# Substitutions in a minibinder against a rhodanese domain-containing protein

The target is a rhodanese domain-containing protein from leotiomyceta.

Target sequence: MSIHTPPAGAQSIAQILEEARSHLQRISAAELLRELQDDEQPPTYVVDIRPAAQRAREGEAYLPEEIDGRHKILVIERNVLEWRFDPQADSRLKDIVDARGYDTRVVIGCSEGYTSSLAARELQRLGLQFATDLEGGFSAWRALLEAGANEGESSTPRP

Starting binder sequence: QSFSELYRIQKPRNPEEMRMLRRIVDRVAKELAKVGDEEEAVRRVAEGFSEAERELLRKVLAAQ

Computed backbone of the complex, before any changes:
């Protein structure tokens, strides 16, 4: 018998992650871009929960210029996230949270889209029913934006 | 059941339904700011529902 036998009732991290994701309407990078380009959508806040060292190594997240402003990337590290978005918290981001309260749209991103699912689920437990996370994280988002930039450059076949 | 209770209990199944629901909620909120009464705000917004919006509401209600 292994000393690593789980006690009764324990869940693995994979089980906890799957349970969190069963409550989420996870959004792909392509679906997120469509949302941000939809002029009838209210503001969406894309939240980067990566620690500063990770952001420095991987690069800051960004939105296309035509989208940035109506929708925003916010840098909020995982350890304070809930206090920034709980409409009942004194330390909430008042300008953002007081505008739409529990209807605030939050899309959590991390590097590859694992920790973000747990974070988004906790925001749902606060009552933010429009909270979700980004499939593939900022890695997928960056890849999508880079592919789109190349397509925009080549609107006609290259000679 | 109030409209607020309805959409907060009935979760969208996919991102397309989420986008549509968010537009409806935003329209109701804007109308509520004008008329000060949620039932009247919902009634006014519902008069303008597309067939897709009506179908979403039917599916959400029926699925739960």
């Amino acid at each position: 018998m292994s000393i690593h036998t789980p006690p009764a009732g324990a869940q693995s991290i994979a089980q906890i992650l799957e349970e969190a994701r069963s409550h989420l309407q996870r959004i792909s990078a392509a679906e997120l871009l469509r949302e941000l380009q939809d002029d009838e959508q209210p503001p969406t806040y894309v939240v980067d929960i990566r620690p500063a060292a990770q952001r420095a190594r991987e690069g800051e997240a960004y939105l296309p210029e035509e989208i940035d402003g109506r929708h925003k990337i916010l840098v909020i590290e995982r350890n304070v996230l809930e206090w920034r978005f709980d409409p009942q918290a004194d330390s909430r981001l008042k300008d953002i949270v007081d505008a739409r309260g529990y209807d605030t749209r939050v899309v959590i991103g991390c590097s590859e889209g694992y920790t973000s699912s747990l974070a988004a689920r906790e925001l749902q437990r606060l009552g933010l029913q429009f909270a979700t996370d980004l499939e593939g994280g900022f890695s997928a988002w960056r890849a999508l934006l880079e592919a789109g930039a190349n397509e925009g450059e080549s609107s006609t076949p290259r000679p | 059941q109030s409209f607020s209770e309805l959409y907060r209990i009935q979760k969208p199944r996919n991102p397309e339904e989420m986008r549509m629901l968010r537009r409806i909620v935003d329209r109701v909120a804007k109308e509520l700011a004008k008329v000060g009464d949620e039932e009247e705000a919902v009634r006014r917004v519902a008069e303008g529902f597309s067939e897709a919006e009506r179908e979403l509401l039917r599916k959400v209600l029926a699925a739960q």

All structures and binding effects here are model predictions, and experiments might show something different.

## L6A/M18R/R22T

The mutant L6A/M18R/R22T is a far poorer predicted binder than the starting design, with no reliable bound structure. In the binder's second helix, Met18 originally lies against target Gln25 and Phe130. Binder Arg22 forms a salt bridge with target Glu35, hydrogen-bonds to Gln41 and the backbone of Pro42 and Pro43, and rests on Pro42, Arg105 and Phe130. Threonine is probably too short to span this site, although the three substitutions cannot be judged separately. Binder Leu6 has no stable target contact to lose.

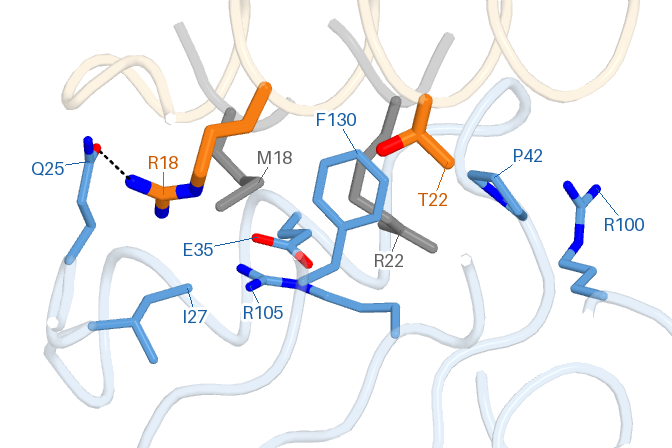
R22T and M18R near target Gln25, Glu35, Pro42, Arg105 and Phe130, with old side chains in gray, new ones in orange and target residues in blue. Throughout, dashed lines are the polar contacts of just the one model drawn; the text follows the consensus of the predictions, so the two can differ.

## R13A

R13A is expected to enhance affinity, and it becomes the working design. Arginine and alanine at this binder loop position both only graze target Gln25. Elsewhere, binder Arg19 gains a salt bridge with target Glu31, so any benefit may be indirect.

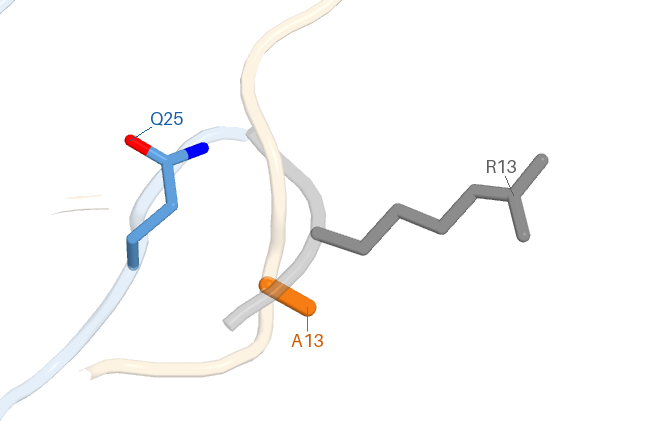
R13A beside target Gln25.

## K11I/P15E/R22H

K11I/P15E/R22H is far inferior to the working design by the score, and its placement on the target is uncertain. Binder Lys11, in the loop, normally leans on target Gln25, Gln129 and Phe130, and binder Pro15 on target Glu31. Glutamate at 15 could repel Glu31, while histidine at 22 lacks arginine's reach and dependable charge. Any of the three changes may contribute.

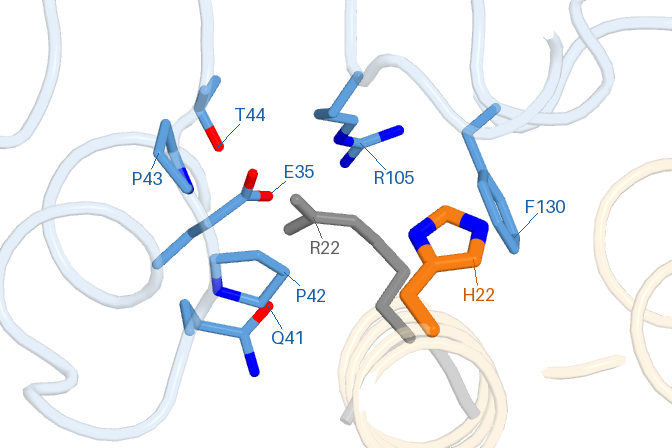
R22H, overlaid on the earlier pose, among target Glu35, Gln41, Pro42, Arg105 and Phe130.

## R19T/D26G

R19T/D26G is expected to reduce affinity sharply. Both positions lie in the binder's second helix. Thr19 keeps the backbone hydrogen bond to target Gln41 but loses arginine's salt bridge with Glu31 and its packing against Glu35 and Gln41. Gly26 gives up both of aspartate's partners, target Pro42 and Arg100. Glycine also tends to destabilize helices, which may compound these losses.

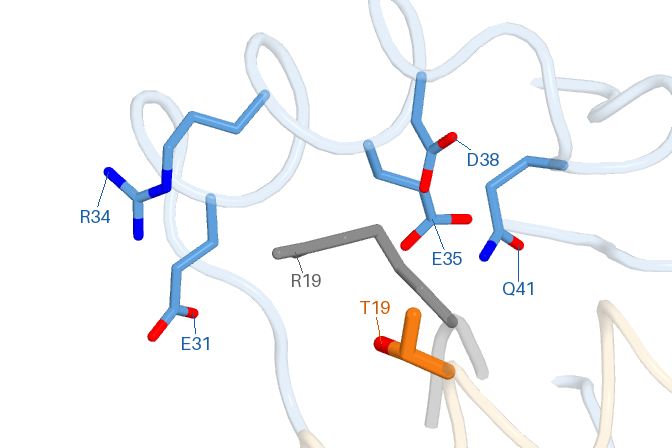
R19T near target Glu31, Arg34, Glu35, Asp38 and Gln41.

## A13F/R19H/K30I

A13F/R19H/K30I is a much poorer predicted binder, for which no convincing complex emerges. Binder Ala13 has little contact with the target, and histidine is unlikely to preserve the salt bridge from binder Arg19 to target Glu31. Replacing binder Lys30 removes a positive charge near target Arg100, but any relief from repulsion fails to rescue the combination.

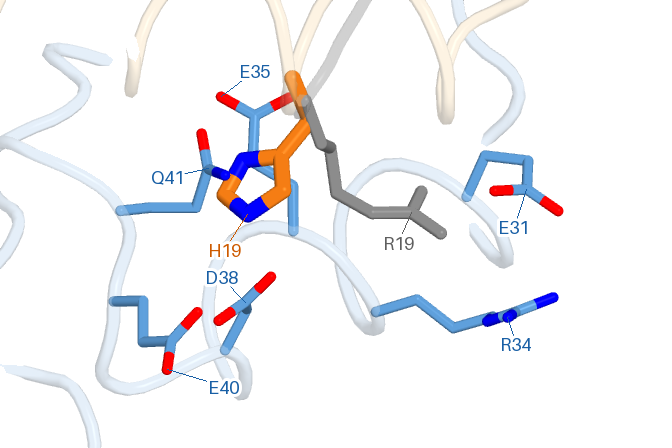
R19H, overlaid on the earlier pose, near target Glu31, Glu35, Asp38 and Gln41.

## P12L

P12L alone is far inferior by the score and leaves the binder without a dependable pose. Binder Pro12 only brushes target Gln25 in the working design, so direct contacts explain little. Proline restricts the backbone, and it plausibly holds the loop between the first two helices in a shape that fits the target.

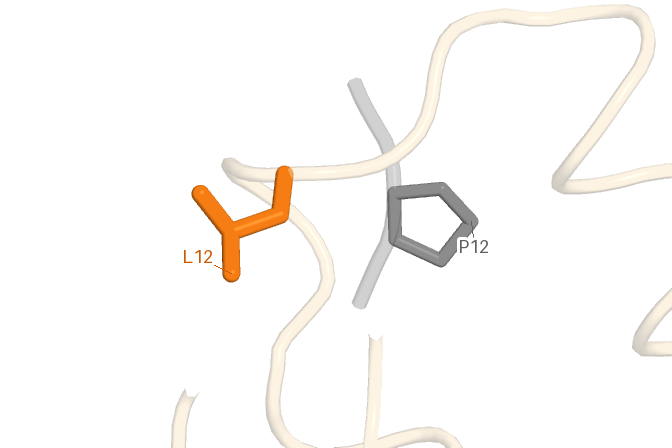
P12L, overlaid on the earlier pose, with no target residue near enough to be drawn.

## Y7L/R8N/R27F

Y7L/R8N/R27F is expected to reduce affinity greatly, and no trustworthy bound arrangement is found. In the binder's first helix, Tyr7 hydrogen-bonds to target Asp103 and Gln129, while Arg8 pairs with Asp103 and hydrogen-bonds to Gln129 and the Gly127 backbone. Leucine has no polar group and asparagine no charge, so this network probably suffers. Binder Arg27 has only marginal contact with target Glu40.

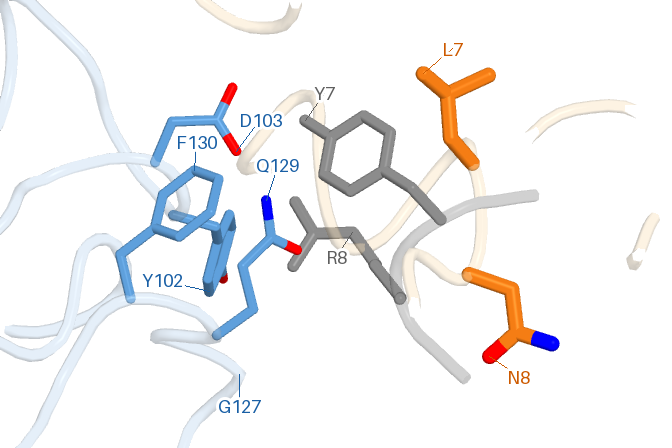
R8N and Y7L, overlaid on the earlier pose, near target Asp103, Gly127, Gln129 and Phe130.

## R22F/F49L

R22F/F49L is a better predicted binder, and both substitutions enter the working design. Phe22 gives up arginine's salt bridge and hydrogen bonds but lies against target Gln41, Pro42, Arg105 and Phe130. A ring suits these surfaces and avoids placing a positive charge beside Arg105. Binder Lys11 also gains a hydrogen bond to target Gln124, while binder Arg19 loses its bridge to target Glu31. Binder position 49 has no lasting target contact in either form, though its share of the gain is not isolated.

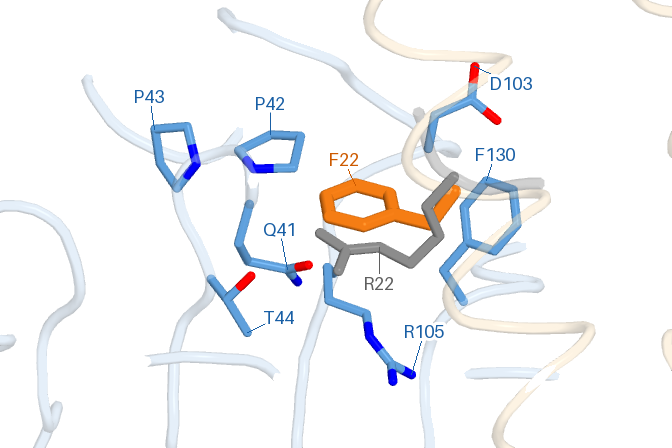
R22F among target Gln41, Pro42, Arg105 and Phe130.

## R8Q

R8Q is inferior to the working design by the score. Binder Arg8 forms a salt bridge with target Asp103 and both hydrogen-bonds to and lies along Gln129, whereas glutamine keeps no stable contact. This single substitution suggests that polarity is not enough here, and that arginine's length and charge matter.

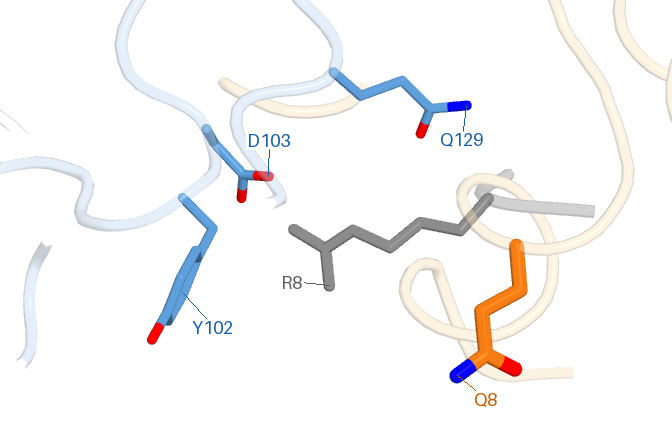
R8Q near target Tyr102, Asp103 and Gln129.

## S4R/M18Q

S4R/M18Q is a far poorer predicted binder. Arg4, in the binder's first helix, forms a salt bridge with target Asp103 where serine had no contact. Gln18 retains methionine's packing on target Gln25 and Phe130 and adds hydrogen bonds to Gln25, Arg105 and the Gln129 backbone. These gains do not explain the decline. Binder Arg8 loses its packing on target Gln129, so one possibility is that Arg4 crowds it at their shared partner, Asp103.

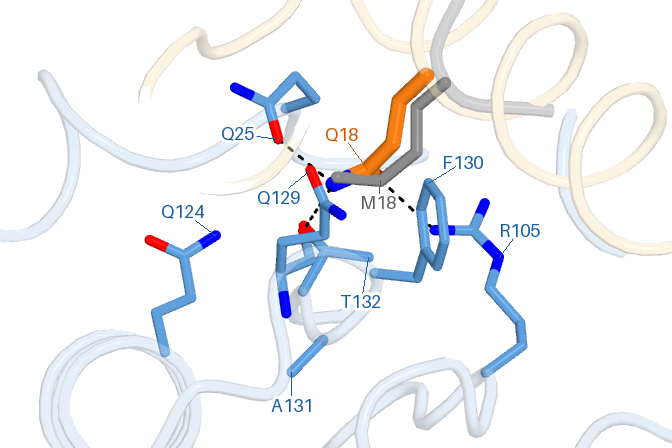
M18Q near target Gln25, Arg105, Gln129, Phe130 and Ala131.

## K11Y/K30Y

K11Y/K30Y is expected to reduce affinity markedly, with no well-defined complex. In the working design, binder Lys11 hydrogen-bonds to target His23 and Gln124, despite the like charge of nearby Arg121. A rigid tyrosine may be unable to reproduce those bonds. Binder Lys30 scarcely reaches target Arg100, but its replacement could also contribute.

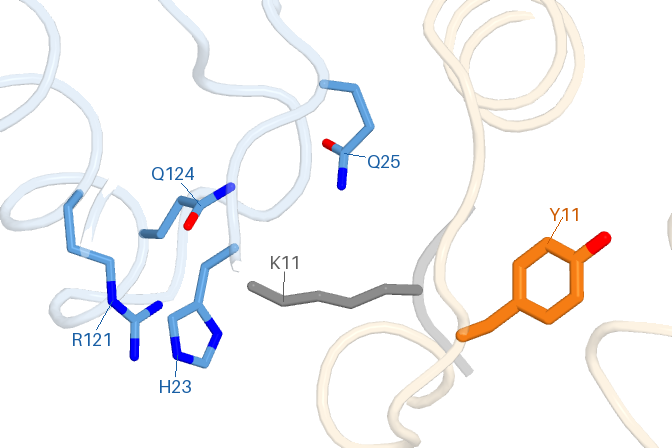
K11Y near target His23, Gln25, Arg121 and Gln124.

## P12T/F22M

P12T/F22M is inferior by the score. Thr12 loses proline's backbone hydrogen bond to target Gln25. Met22 still touches target Pro42, Arg105 and Phe130, but no longer Gln41. The binder shifts, and its Tyr7 and Arg8 lose their bonds to target Asp103. A looser loop, the missing ring or both could account for the movement.

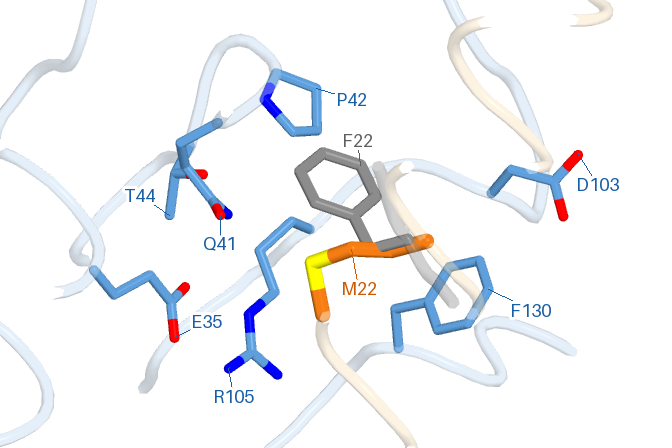
F22M among target Gln41, Pro42, Arg105 and Phe130.

## R19V

R19V is about equal to the working design by the score and is not adopted. In this background, binder Arg19 simply rests against target Glu35, and valine does the same. The position appears tolerant when it is not supplying a salt bridge.

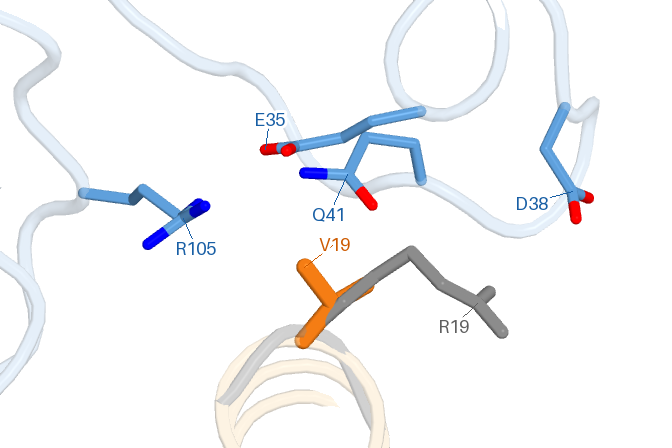
R19V near target Glu35, Asp38, Gln41 and Arg105.

## P12H/D26Q

P12H/D26Q is a much poorer predicted binder and cannot be placed reliably on the target. It removes the binder's loop proline, whose backbone bonds to target Gln25, and neutralizes binder Asp26, which lies on target Pro42 and pairs with Arg100. Either loss could matter, and replacing Pro12 has already proved costly on its own.

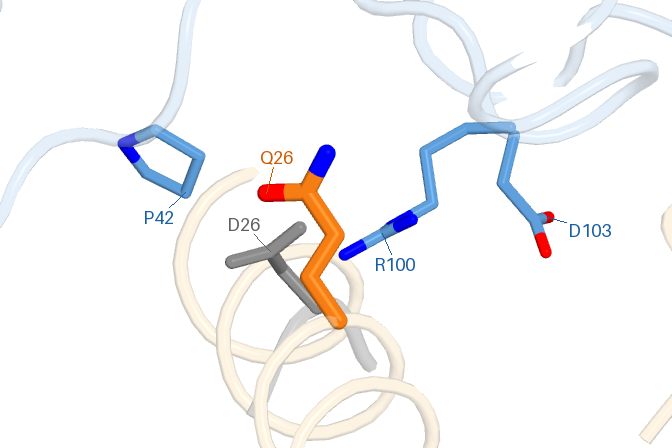
D26Q, overlaid on the earlier pose, near target Pro42, Arg100 and Asp103.

## Y7T/D37S/K59R

Y7T/D37S/K59R is superior by the score, and all three substitutions are carried forward. Thr7 trades tyrosine's hydrogen bond to target Asp103, and its packing on Asp103 and Gln129, for a hydrogen bond to Gln129. Binder Arg8 gains a bond to the backbone of target Tyr102, perhaps because its smaller neighbor leaves it room. Binder Ser37, in a loop, and Arg59, in the fourth helix, make no persistent target contact, but indirect effects cannot be excluded.

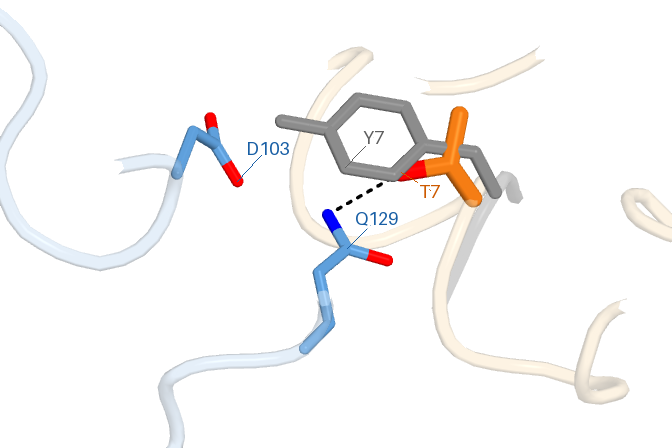
Y7T near target Asp103 and Gln129.

## M18F

M18F is expected to reduce affinity substantially. Like methionine, Phe18 lies against target Gln25 and Phe130, but it touches Gln129 instead of Arg105. Binder Lys11 also loses its hydrogen bonds to target His23 and Gln124. The ring is probably too bulky or rigid for this site and may disturb the adjoining loop.

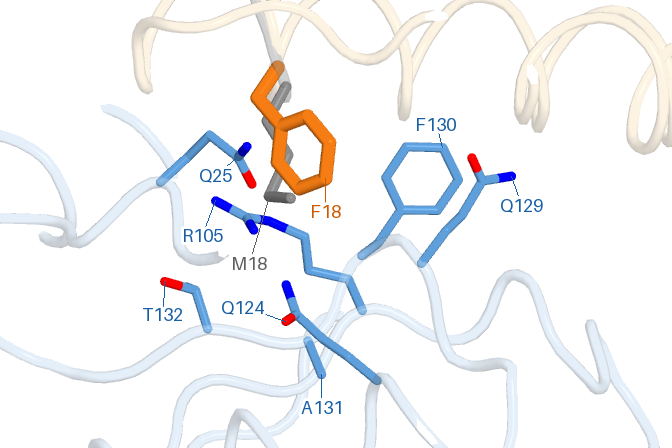
M18F among target Gln25, Arg105, Gln129 and Phe130.

## M18Q/F22Y

M18Q/F22Y is a better predicted binder and becomes the working design. Gln18, similar in size to methionine, keeps the packing on target Gln25 and Phe130 while hydrogen-bonding to Gln25, Arg105 and the backbone of Gln129 and Ala131. Tyr22 stays against target Pro42, Arg105 and Phe130, exchanges contact with Gln41 for Pro43 and Arg100, and hydrogen-bonds to the Pro43 backbone.

Both side chains seem to satisfy polar groups while preserving packing. Neither can take sole credit, especially since M18Q fared badly alongside S4R in an earlier background.

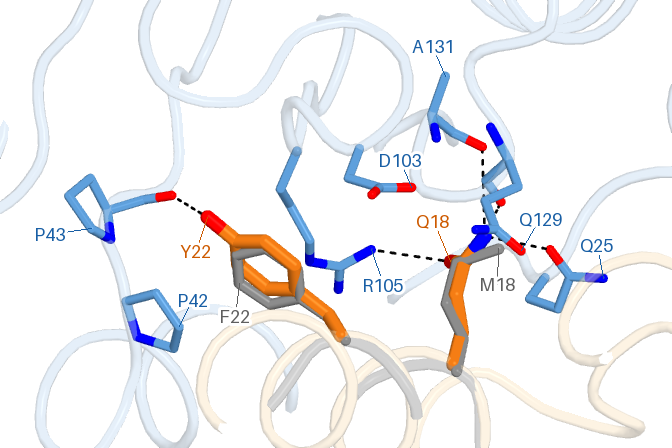
F22Y and M18Q near target Gln25, Pro42, Pro43, Arg105, Gln129 and Ala131.

## T7D/Y22M

T7D/Y22M is far inferior by the score. Asp7 loses threonine's hydrogen bond to target Gln129, and Met22 loses tyrosine's contacts with target Pro43 and Arg100. Binder Arg8 also parts from target Tyr102, Asp103 and Gly127. The new aspartate may repel Asp103 or distract Arg8, although the Asp103 salt bridge also vanished in the earlier mutant containing Met22.

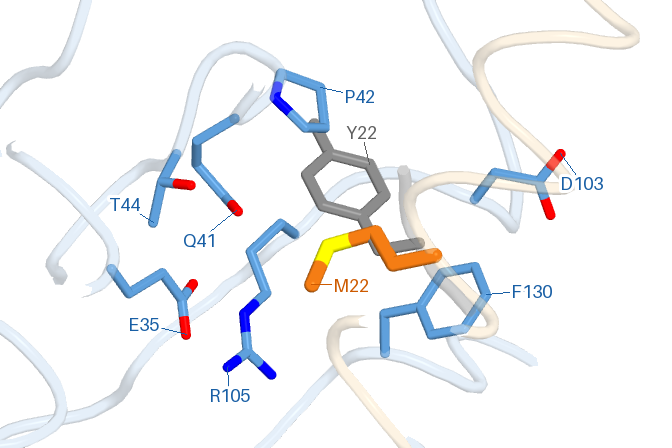
Y22M among target Gln41, Pro42, Arg105 and Phe130.

## N14G/Q18R

N14G/Q18R is expected to reduce affinity and is set aside. Binder loop position 14 only skims target Gln25 with either residue. Arg18 keeps hydrogen bonds to target Gln25 and the Gln129 backbone but loses those to Arg105 and Ala131. Unlike glutamine, arginine cannot accept a side-chain hydrogen bond from Arg105, and it shares that residue's charge. Glycine may also loosen the loop, as binder Pro15 loses contact with target Arg26 and Ile27.

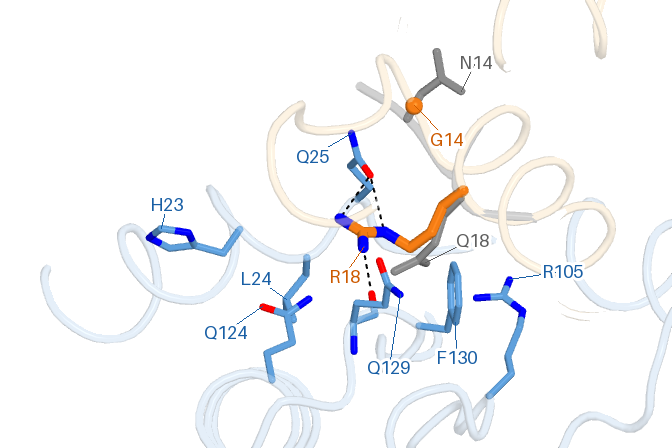
Q18R and N14G near target Gln25, Arg105, Gln129 and Phe130.

## The resulting design

The best design overall is the one produced by M18Q/F22Y, which carries Y7T/R13A/M18Q/R22Y/D37S/F49L/K59R relative to the start. It is a far better predicted binder than the starting design, and its interface is modelled with confidence.

Final binder sequence: QSFSELTRIQKPANPEEQRMLYRIVDRVAKELAKVGSEEEAVRRVAEGLSEAERELLRRVLAAQ

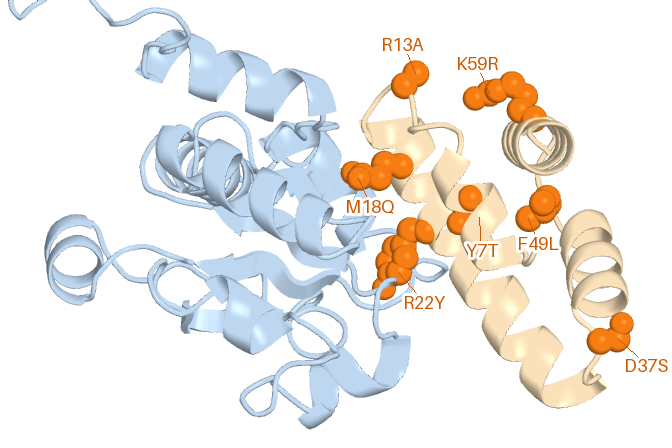
The whole final complex, with the target in pale blue, the binder in pale orange and side chains that differ from the start as orange spheres.

## What the predictions favor against this target

The predictions favor a binder helix that covers target Phe130 and Arg105. Binder position 22 does best with an aromatic ring, with tyrosine also reaching the target's Pro43 backbone. Position 18 suits a slender, uncharged side chain: methionine, or glutamine in the company of Tyr22. Binder Leu21 and Val25 add nonpolar contact with target Phe130, though neither was varied.

Polar contacts surround this core. The favored design has Arg8 for target Asp103, a small hydrogen-bonding Thr7 for target Gln129, Lys11 for target His23 and Gln124, and Asp26 for target Arg100. Pro12 appears to shape the binder loop beside target Gln25, and alanine is preferred to arginine at 13. Binder Arg19, Arg23 and Arg27 pair with target Asp38 and Glu40, but position 19 tolerated valine, and the Arg27 bridge comes and goes without tracking the outcome.

The clearest changes to avoid, each tested alone, are P12L, M18F and R8Q. Evidence from combined substitutions also weighs against arginine at binder positions 4 and 18, aspartate at 7, threonine, histidine or methionine at 22, and the loss of Lys11 or Asp26.